User: The nanobody covers a patch of Gp239 where a partly acidic helix meets neighbouring loops and strands.

The target sequence is MRKAELVSKLVDRVEGLSAEKASKAINGVFDIIAEALEKGDSYSHDKFGTFKVVTRAPRKGRNPKTGETIEIDAKNAVKLIVSSHLKDVVNESNK

The starting nanobody is QVQLQESGGGLVQAGGSLRLSCAVSGSISSFGTMGWYRQAPGKQREFVASIQGNGDIAYRDSVKGRFTISRDNAKNTVYLQMNSLKPEDTAVYYCNAQKFHIRRSPGVTNYWGQGTQVTVSS

Co-folded model of the target and the binder:
């Protein structure tokens, strides 16, 4: 699903919402989350998950060109940490 | 105009402890990550520890359990408590601040201190 379909579905769910306002609201949500992430803060959405930055410690890896074992330096990663609720519902039969 | 000043380095016997401090001239809450790196003579600078704005912490495996990173937002200071020091920990220790740019000009700006020498004698 791309943004245009998301906008259409949001308009259908919210009485009196225009496509223009729906589009701006969706962009605003992700801009605000990005602003939090820039400060190393996180956003938790109940029953869905948490957006946050994590640091991966240095680890062993392989150079894909040479095959040599190398130390992979620490890196930051942006993650969506999925809630236990969301994980459980995709494994629940007939619920 | 962001400035980082390390202090607390010195000479210590193996098994001893040191506490490094990094004073930041601006608000540390504006940075995505604060951290410590080190560089021994003839070696590349290596990651030691980091702390995110949300309090998430990472350590290099060789220091985990011996070193503790912390921050005091009110004092704009980051600490590295180093316990059970080994001669292999001898290095210049650098404070690092990372400002994340996601919305405009994506990337990371790194700010570095001048470094403080830690020497662990056997």
């Amino acid at each position: 699903m791309r943004k245009a379909e998301l906008v259409s579905k949001l308009v259908d769910r919210v009485e009196g919402l225009s496509a223009e306002k729906a589009s701006k609201a969706i962009n605003g949500v992700f801009d605000i989350i990005a602003e939090a992430l820039e400060k190393g803060d996180s956003y938790s959405h109940d029953k869905f998950g948490t957006f946050k930055v994590v640091t991966r410690a240095p680890r062993k890896g392989r150079n894909p060109k040479t095959g040599e074992t190398i130390e992979i330096d620490a890196k930051n990663a942006v993650k969506l940490i999925v809630s236990s609720h969301l994980k459980d519902v995709v494994n629940e039969s007939n619920k | 105009q962001v400035q980082l000043q390390e202090s607390g380095g010195g000479l210590v016997q193996a098994g001893g402890s040191l506490r490094l401090s990094c004073a930041v001239s601006g608000s540390i809450s504006s940075f995505g990550t604060m951290g410590w790196y080190r560089q021994a003579p003839g070696k590349q600078r290596e990651f030691v520890a980091s702390i995110q704005g949300n309090g998430d912490i990472a350590y290099r495996d060789s220091v985990k359990g011996r070193f503790t990173i912390s921050r005091d937002n009110a004092k704009n200071t980051v600490y590295l408590q180093m316990n059970s020091l080994k001669p292999e920990d001898t290095a210049v220790y650098y404070c690092n601040a990372q400002k994340f740019h996601i919305r405009r000009s994506p990337g990371v700006t790194n700010y570095w201190g001048q470094g403080t020498q830690v020497t662990v004698s056997s």

How should I read the results?

Advisor: Structures and effects on binding all come from computation, not experiment. Numbering is sequential along each chain. Mutations are always in the nanobody, and each mutant is compared with the parent, the best design so far.

User: What happens with Asn54Phe, Asp56Glu, Ile102Leu and Arg103Lys?

Advisor: In CDR2, Asn54 touches target Gly40 and Asp41, and Asp56 pairs with target Lys52. In CDR3, Ile102 grips target Leu37 and Glu38, while Arg103 forms salt bridges with Glu35 and Glu38. Predicted affinity decreases. No reliable pose emerges, so the cause is unclear.

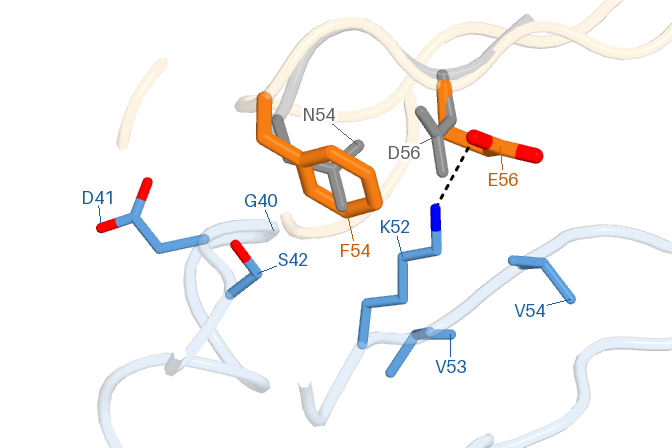
Asn54Phe and Asp56Glu near target Gly40, Asp41 and Lys52, with old side chains gray, new ones orange and target residues blue. In every panel, a dashed line is a polar contact in that particular model; the description keeps to bonds found in a majority of the models.

User: And Gly53Thr with Arg103Pro?

Advisor: Gly53 grazes target Lys39 and Gly40; Arg103 lies along the helix. The predicted effect is strongly negative, with no dependable pose. Proline lacks both arginine's charge and a backbone NH, which may contribute.

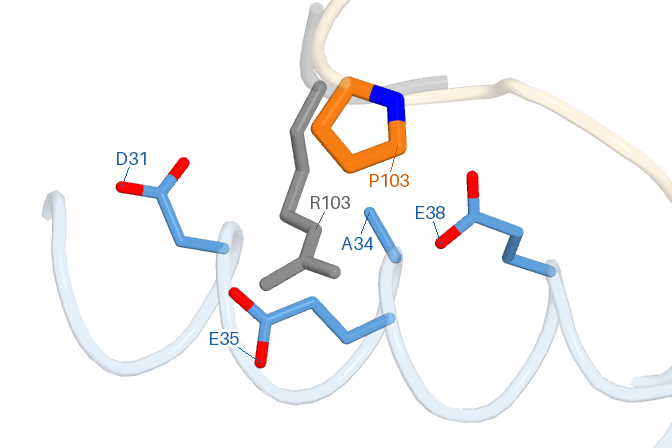
Arg103Pro beside target Ala34, Glu35 and Glu38.

User: Arg103Gln alone?

Advisor: This replaces the partner of both helix glutamates, yet predicted affinity holds steady. Glutamine keeps the backbone bond to target Glu38 and hydrogen-bonds to Asp31. CDR2 trades its salt bridge for bonds to the target's strand backbone, perhaps compensating.

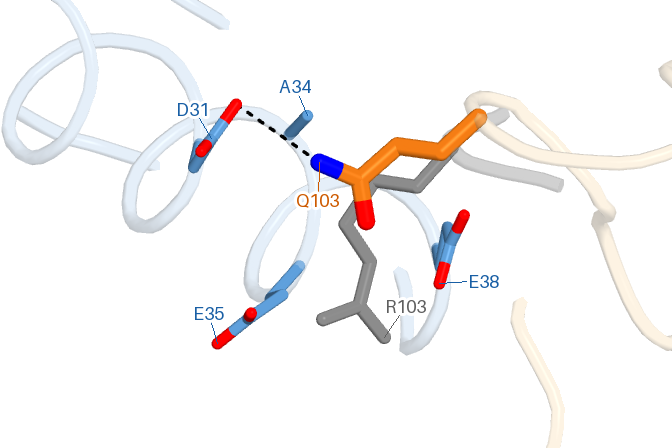
Arg103Gln near target Asp31, Ala34 and Glu38.

User: Phe100Tyr with Ile102Met?

Advisor: Phe100 rests against target Glu38, Val53 and Asn76, and Ile102 against Leu37 and Glu38. The score is essentially unchanged. Tyrosine hydrogen-bonds to target Asn76 and methionine preserves the packing, but nanobody Arg103 loses its backbone bond, possibly cancelling any gain.

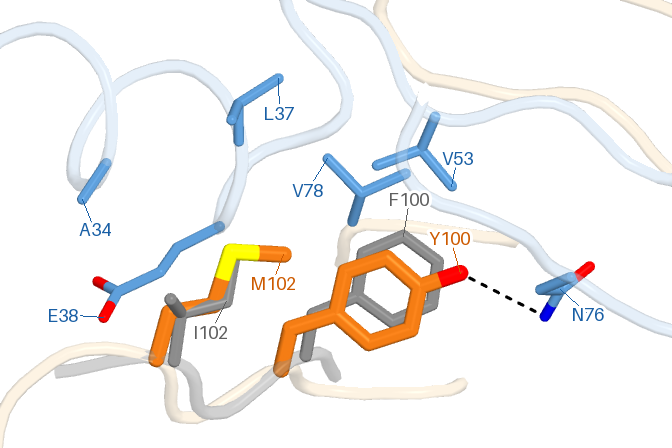
Phe100Tyr and Ile102Met near target Leu37, Glu38, Val53 and Asn76.

User: What about Ser29Pro, Gly53Arg, Asp56Gly and Arg103Tyr?

Advisor: Ser29 and Gly53 skim target Lys39, while Asp56 and Arg103 supply salt bridges. This set is predicted to impair binding. Its pose is uncertain, though removing charge pairs at two sites could matter.

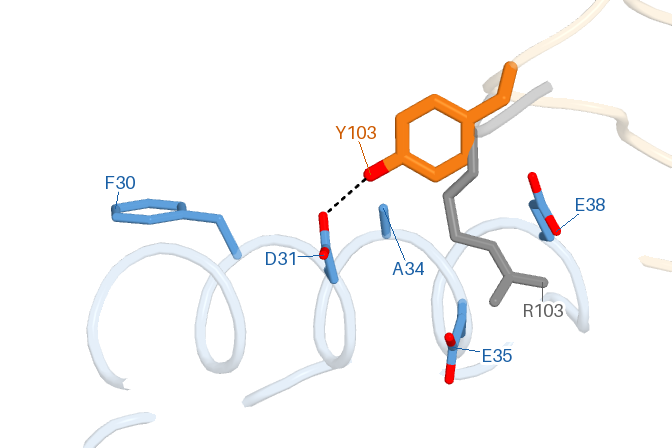
Arg103Tyr beside target Asp31, Glu35 and Glu38.

User: Gln52Leu with Ile57Thr?

Advisor: Gln52 lies against target Val53 and hydrogen-bonds to Thr55; Ile57 has no lasting contact. The mutant is superior by the score and becomes the parent. Leucine keeps the Val53 contact without the hydrogen bond, and Thr57 stays off the target. A nonpolar neighbour plausibly suits valine, but neither mutation is isolated.

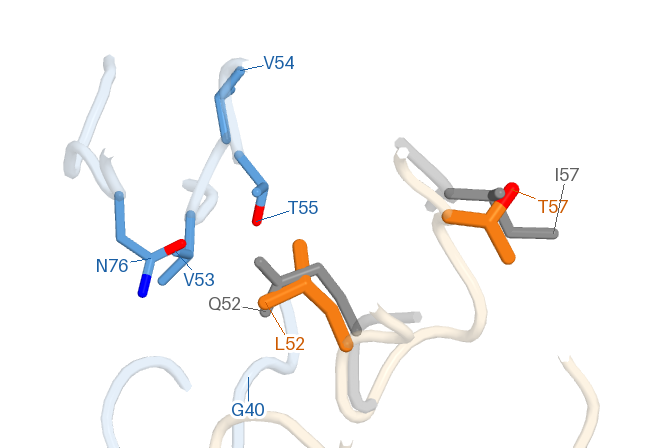
Gln52Leu and Ile57Thr, with target Val53, Val54 and Thr55.

User: What does Thr33Arg do?

Advisor: Thr33, in CDR1, only brushes target Asn76. The mutation is expected to enhance affinity and is carried forward. Arginine lies against target Thr55 and hydrogen-bonds to Asn76, while nanobody Leu52 gains contact with target Val54. The long side chain apparently spans a gap that threonine cannot.

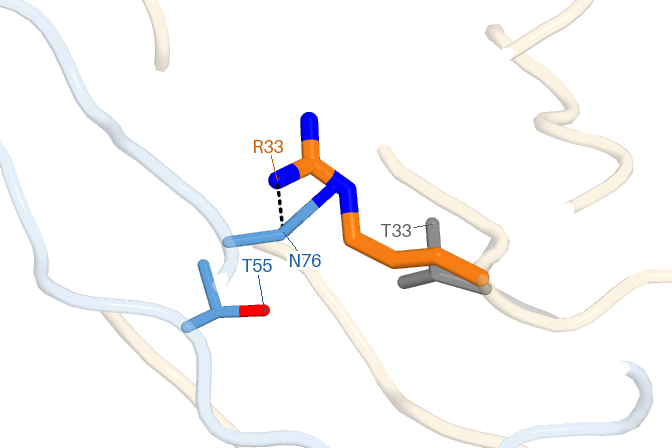
Thr33Arg beside target Thr55 and Asn76.

User: Arg104Asp?

Advisor: Arg104, in CDR3, has no stable partner on the target. The predicted effect is neutral, so the parent stays. Aspartate finds no partner either, which probably explains why reversing the charge matters little.

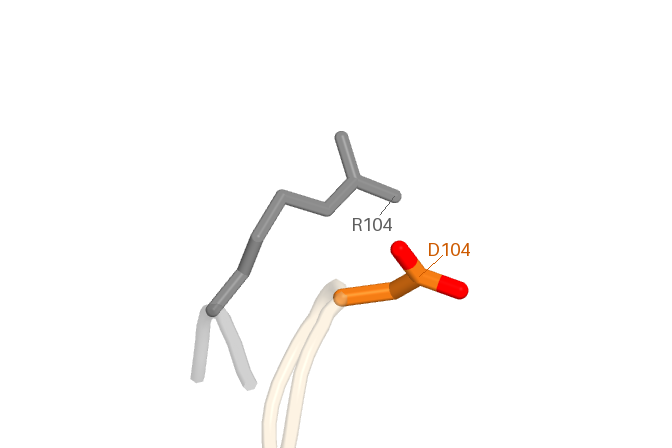
Arg104Asp, with no target residue close enough to draw.

User: How do Gly32Tyr, Ala58Phe, Phe100Leu and His101Gln fare?

Advisor: Gly32 bonds backbone to backbone with target Glu38, Ala58 touches Thr55, Phe100 covers Glu38, Val53 and Asn76, and His101 grazes Glu38. Predicted affinity decreases sharply. Tyr32 reaches target Gly40, Val53, Thr55 and Asn76, but its backbone bond disappears. Leu100 retains only Glu38, and Arg33 loses both partners. The added bulk may displace more useful contacts.

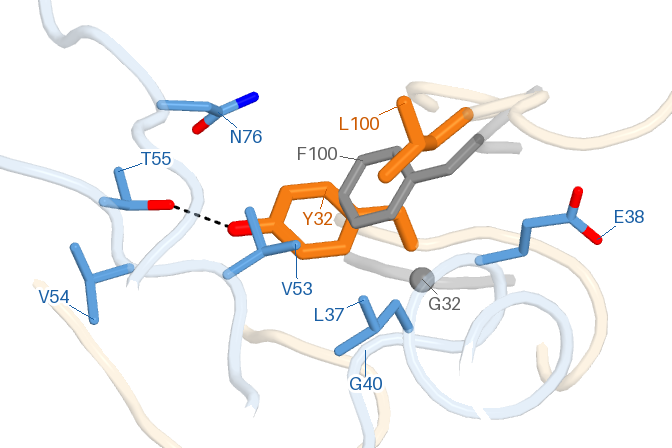
Gly32Tyr and Phe100Leu near target Glu38, Val53, Thr55 and Asn76.

User: Gly53Glu, Tyr59Leu, Ile102Leu and Arg103Asn?

Advisor: In this parent, Gly53 makes a backbone bond with target Gly40, Tyr59 brushes Ala57, and Ile102 and Arg103 hold the helix. The mutant is far inferior by the score and has no trustworthy pose. Glutamate might crowd the loop near target Asp41, though any of the four could be responsible.

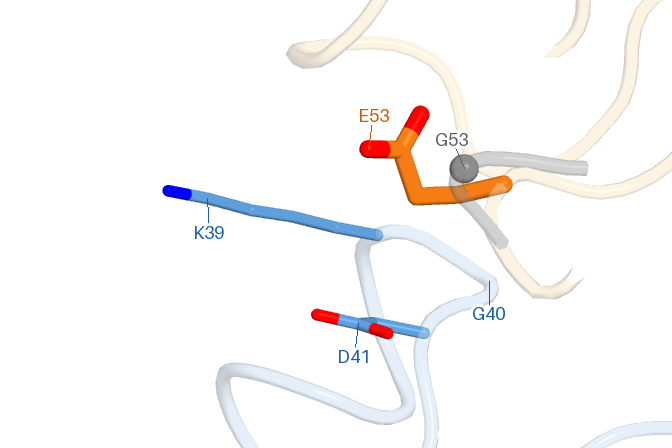
Gly53Glu beside target Lys39, Gly40 and Asp41.

User: Ser29Glu, Arg104Asp, Ser105Gly and Pro106Lys?

Advisor: Ser29 skims target Lys39, and the other three make no persistent contact. Together they are predicted to improve binding, and all four enter the parent. No new contact explains this. Altered CDR3 flexibility or long-range attraction between Glu29 and target Lys39 is conceivable.

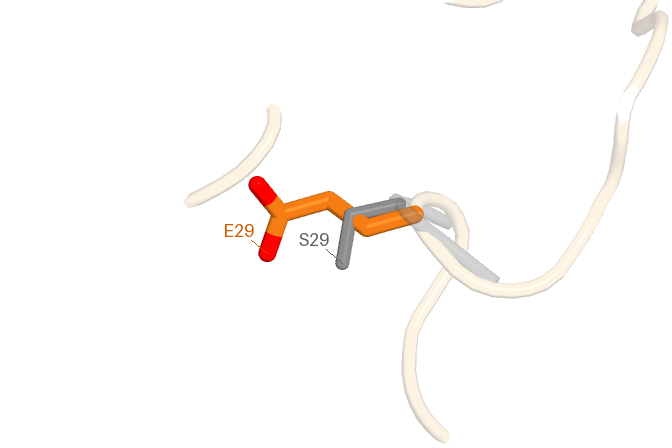
Ser29Glu, with no target residue near enough to be shown.

User: What about Phe100Tyr by itself?

Advisor: Phe100 now sits against target Glu38 and Val53. The mutation is expected to reduce affinity greatly. Tyrosine again hydrogen-bonds to target Asn76, but nanobody Arg33 and Phe47 lose their packing on target Thr55, and Leu52 loses Val54. The earlier, neutral tyrosine mutant had Met102 and lacked Arg33 and Leu52, so the hydroxyl's cost probably depends on its surroundings.

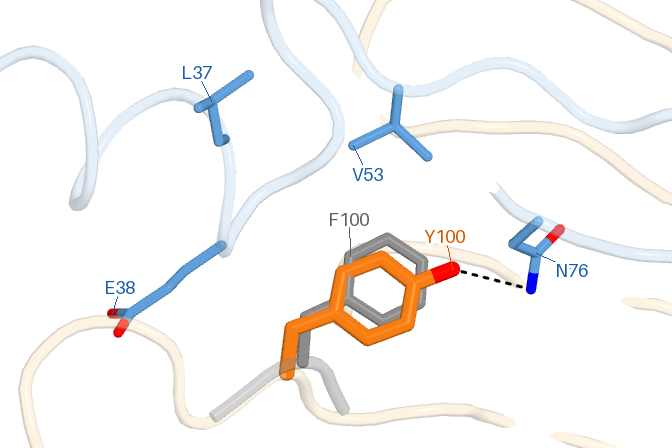
Phe100Tyr near target Glu38, Val53 and Asn76.

User: Glu29Leu, Leu52Asp, Phe100Val and Arg103Asn?

Advisor: Glu29 grazes target Lys39, Leu52 and Phe100 both touch Val53, and Arg103 pairs with the helix glutamates. The predicted effect is heavily negative, and the pose is unresolved. Charging one nonpolar residue and shrinking another could leave target Val53 poorly covered.

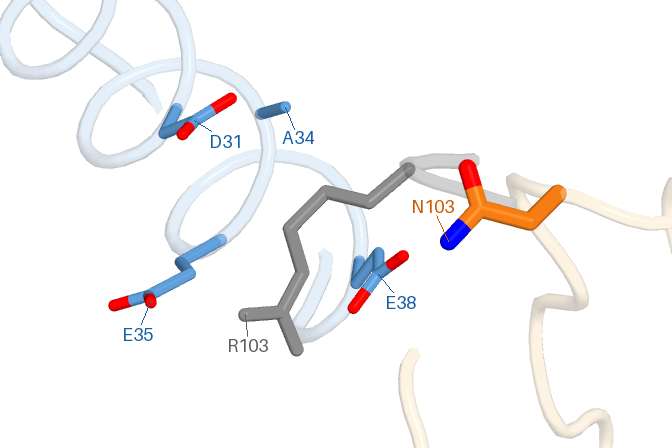
Arg103Asn, laid onto the parent's pose, near target Ala34, Glu35 and Glu38.

User: Gly32Glu, Leu52Val, Gly53Leu and Ile102Asn?

Advisor: Gly32 bonds to target Glu38, Leu52 covers Val53 and Val54, Gly53 borders Lys39 and Gly40, and Ile102 meets Leu37 and Glu38. Predicted affinity falls steeply, with no credible pose. Both glycines gain bulk and polar asparagine replaces leucine's nonpolar partner at target position 37; either could hurt.

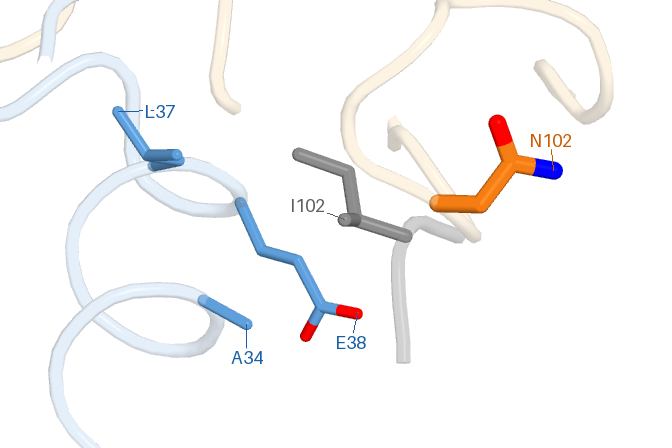
Ile102Asn, laid onto the parent's pose, beside target Leu37 and Glu38.

User: Glu29Ser with Arg103Lys?

Advisor: Glu29 is barely in reach of target Lys39, while Arg103 bridges Glu35 and Glu38. The mutant is level with the parent by the score. Lysine keeps the Glu35 salt bridge and Glu38 backbone bond and touches target Asp31, which seems sufficient. The result also suggests that Glu29 is dispensable.

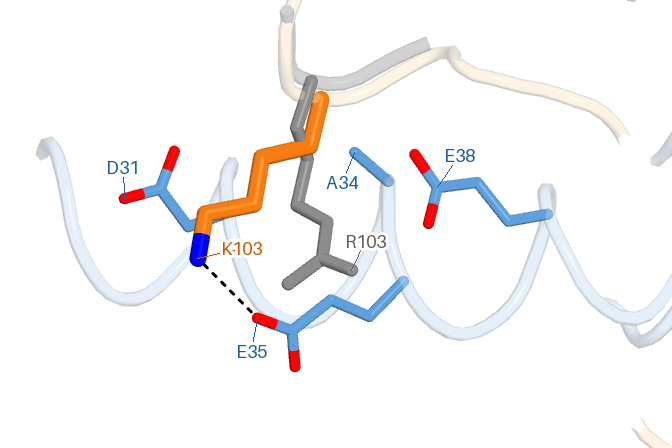
Arg103Lys near target Asp31, Glu35 and Glu38.

User: Ser50Gly?

Advisor: Ser50 lightly touches target Thr55. Binding is predicted to stay about the same, and serine remains. Glycine loses that touch while nanobody Phe100 regains target Asn76, so the side chain probably contributes little.

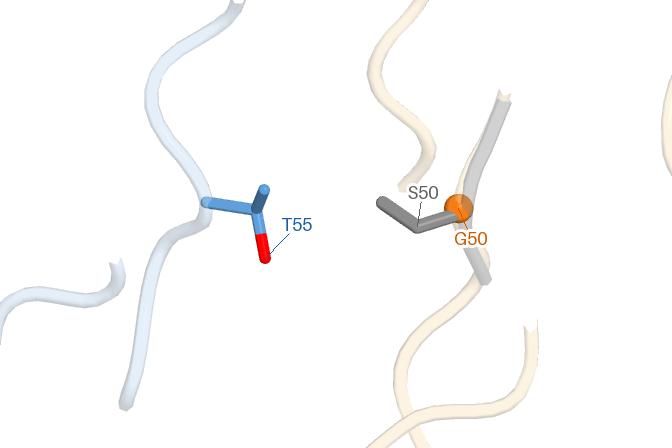
Ser50Gly beside target Thr55.

User: Glu29Trp with Gly32Glu?

Advisor: Glu29 is at the edge, by target Lys39, and Gly32 bonds to the backbone of Glu38. The pair is predicted to impair binding severely, leaving no reliable pose. Glu32 could meet crowding and like charge at target Glu38, although tryptophan may share the blame.

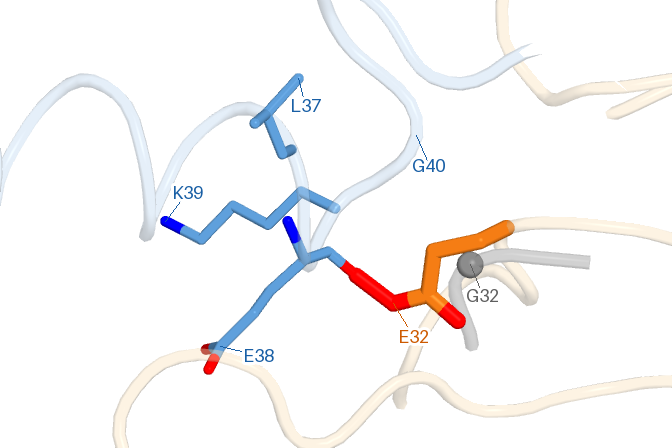
Gly32Glu near target Leu37, Glu38, Lys39 and Gly40.

User: Ser50Arg, Leu52Arg, Phe100Ser and Arg103Ser?

Advisor: Ser50 brushes target Thr55, Leu52 and Phe100 cover Val53, and Arg103 engages the helix. A large drop in affinity is expected. The pose is uncertain, but the loss of nonpolar cover and helix contacts is a plausible cause.

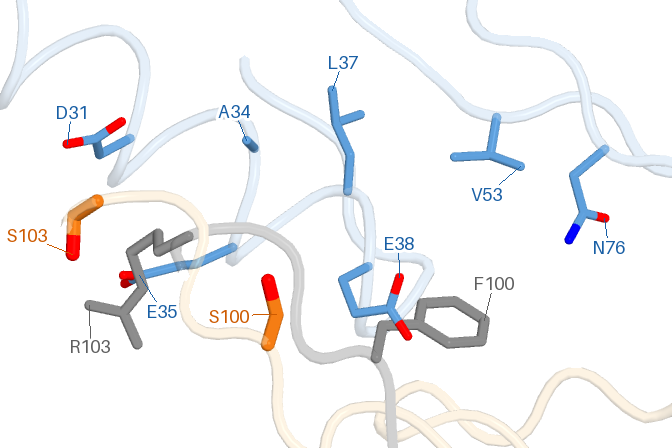
Arg103Ser and Phe100Ser near target Glu35, Glu38, Val53 and Asn76.

User: Which design comes out best overall?

Advisor: The one carrying Ser29Glu, Thr33Arg, Gln52Leu, Ile57Thr, Arg104Asp, Ser105Gly and Pro106Lys. It is far superior to the start by the score, with a confidently modelled interface.

Its sequence is QVQLQESGGGLVQAGGSLRLSCAVSGSIESFGRMGWYRQAPGKQREFVASILGNGDTAYRDSVKGRFTISRDNAKNTVYLQMNSLKPEDTAVYYCNAQKFHIRDGKGVTNYWGQGTQVTVSS

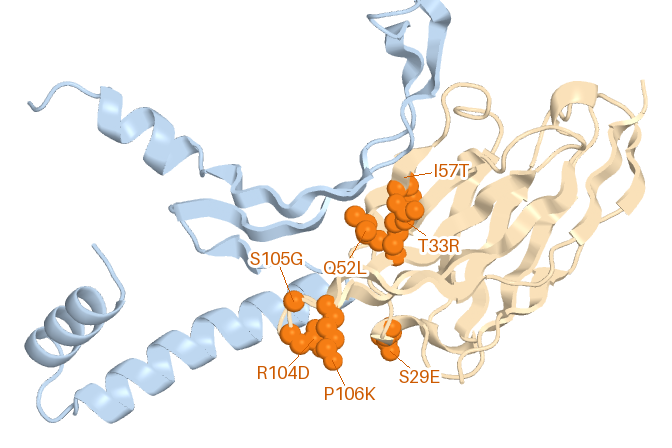
The final complex, with the target pale blue, the nanobody pale orange and side chains that differ from the start as orange spheres.

User: What does this target want from a binder?

Advisor: The predictions favor nonpolar cover for target Val53, Val54 and Leu37, supplied by nanobody Leu52, Phe100 and Ile102. They favor arginine at nanobody position 33, the only single mutation with a predicted gain, reaching target Thr55 and Asn76. At position 103, a long polar or positive side chain suits the acidic helix: arginine, glutamine and lysine all keep a backbone bond to target Glu38.

Around this core, nanobody Gly32 and Asn54 bond to the target backbone, Phe47 and Ala58 rest on target Thr55, and Gln98 bonds to target Asn76. Nanobody Asp56 and Arg60 pair with target Lys52 and Glu71, respectively.

The predictions argue against tyrosine at position 100 in the final design. Less firmly, since these changes only come in combinations, they disfavor replacing Gly32 or Gly53, putting charge at 52, or shrinking the side chains at 100 and 103.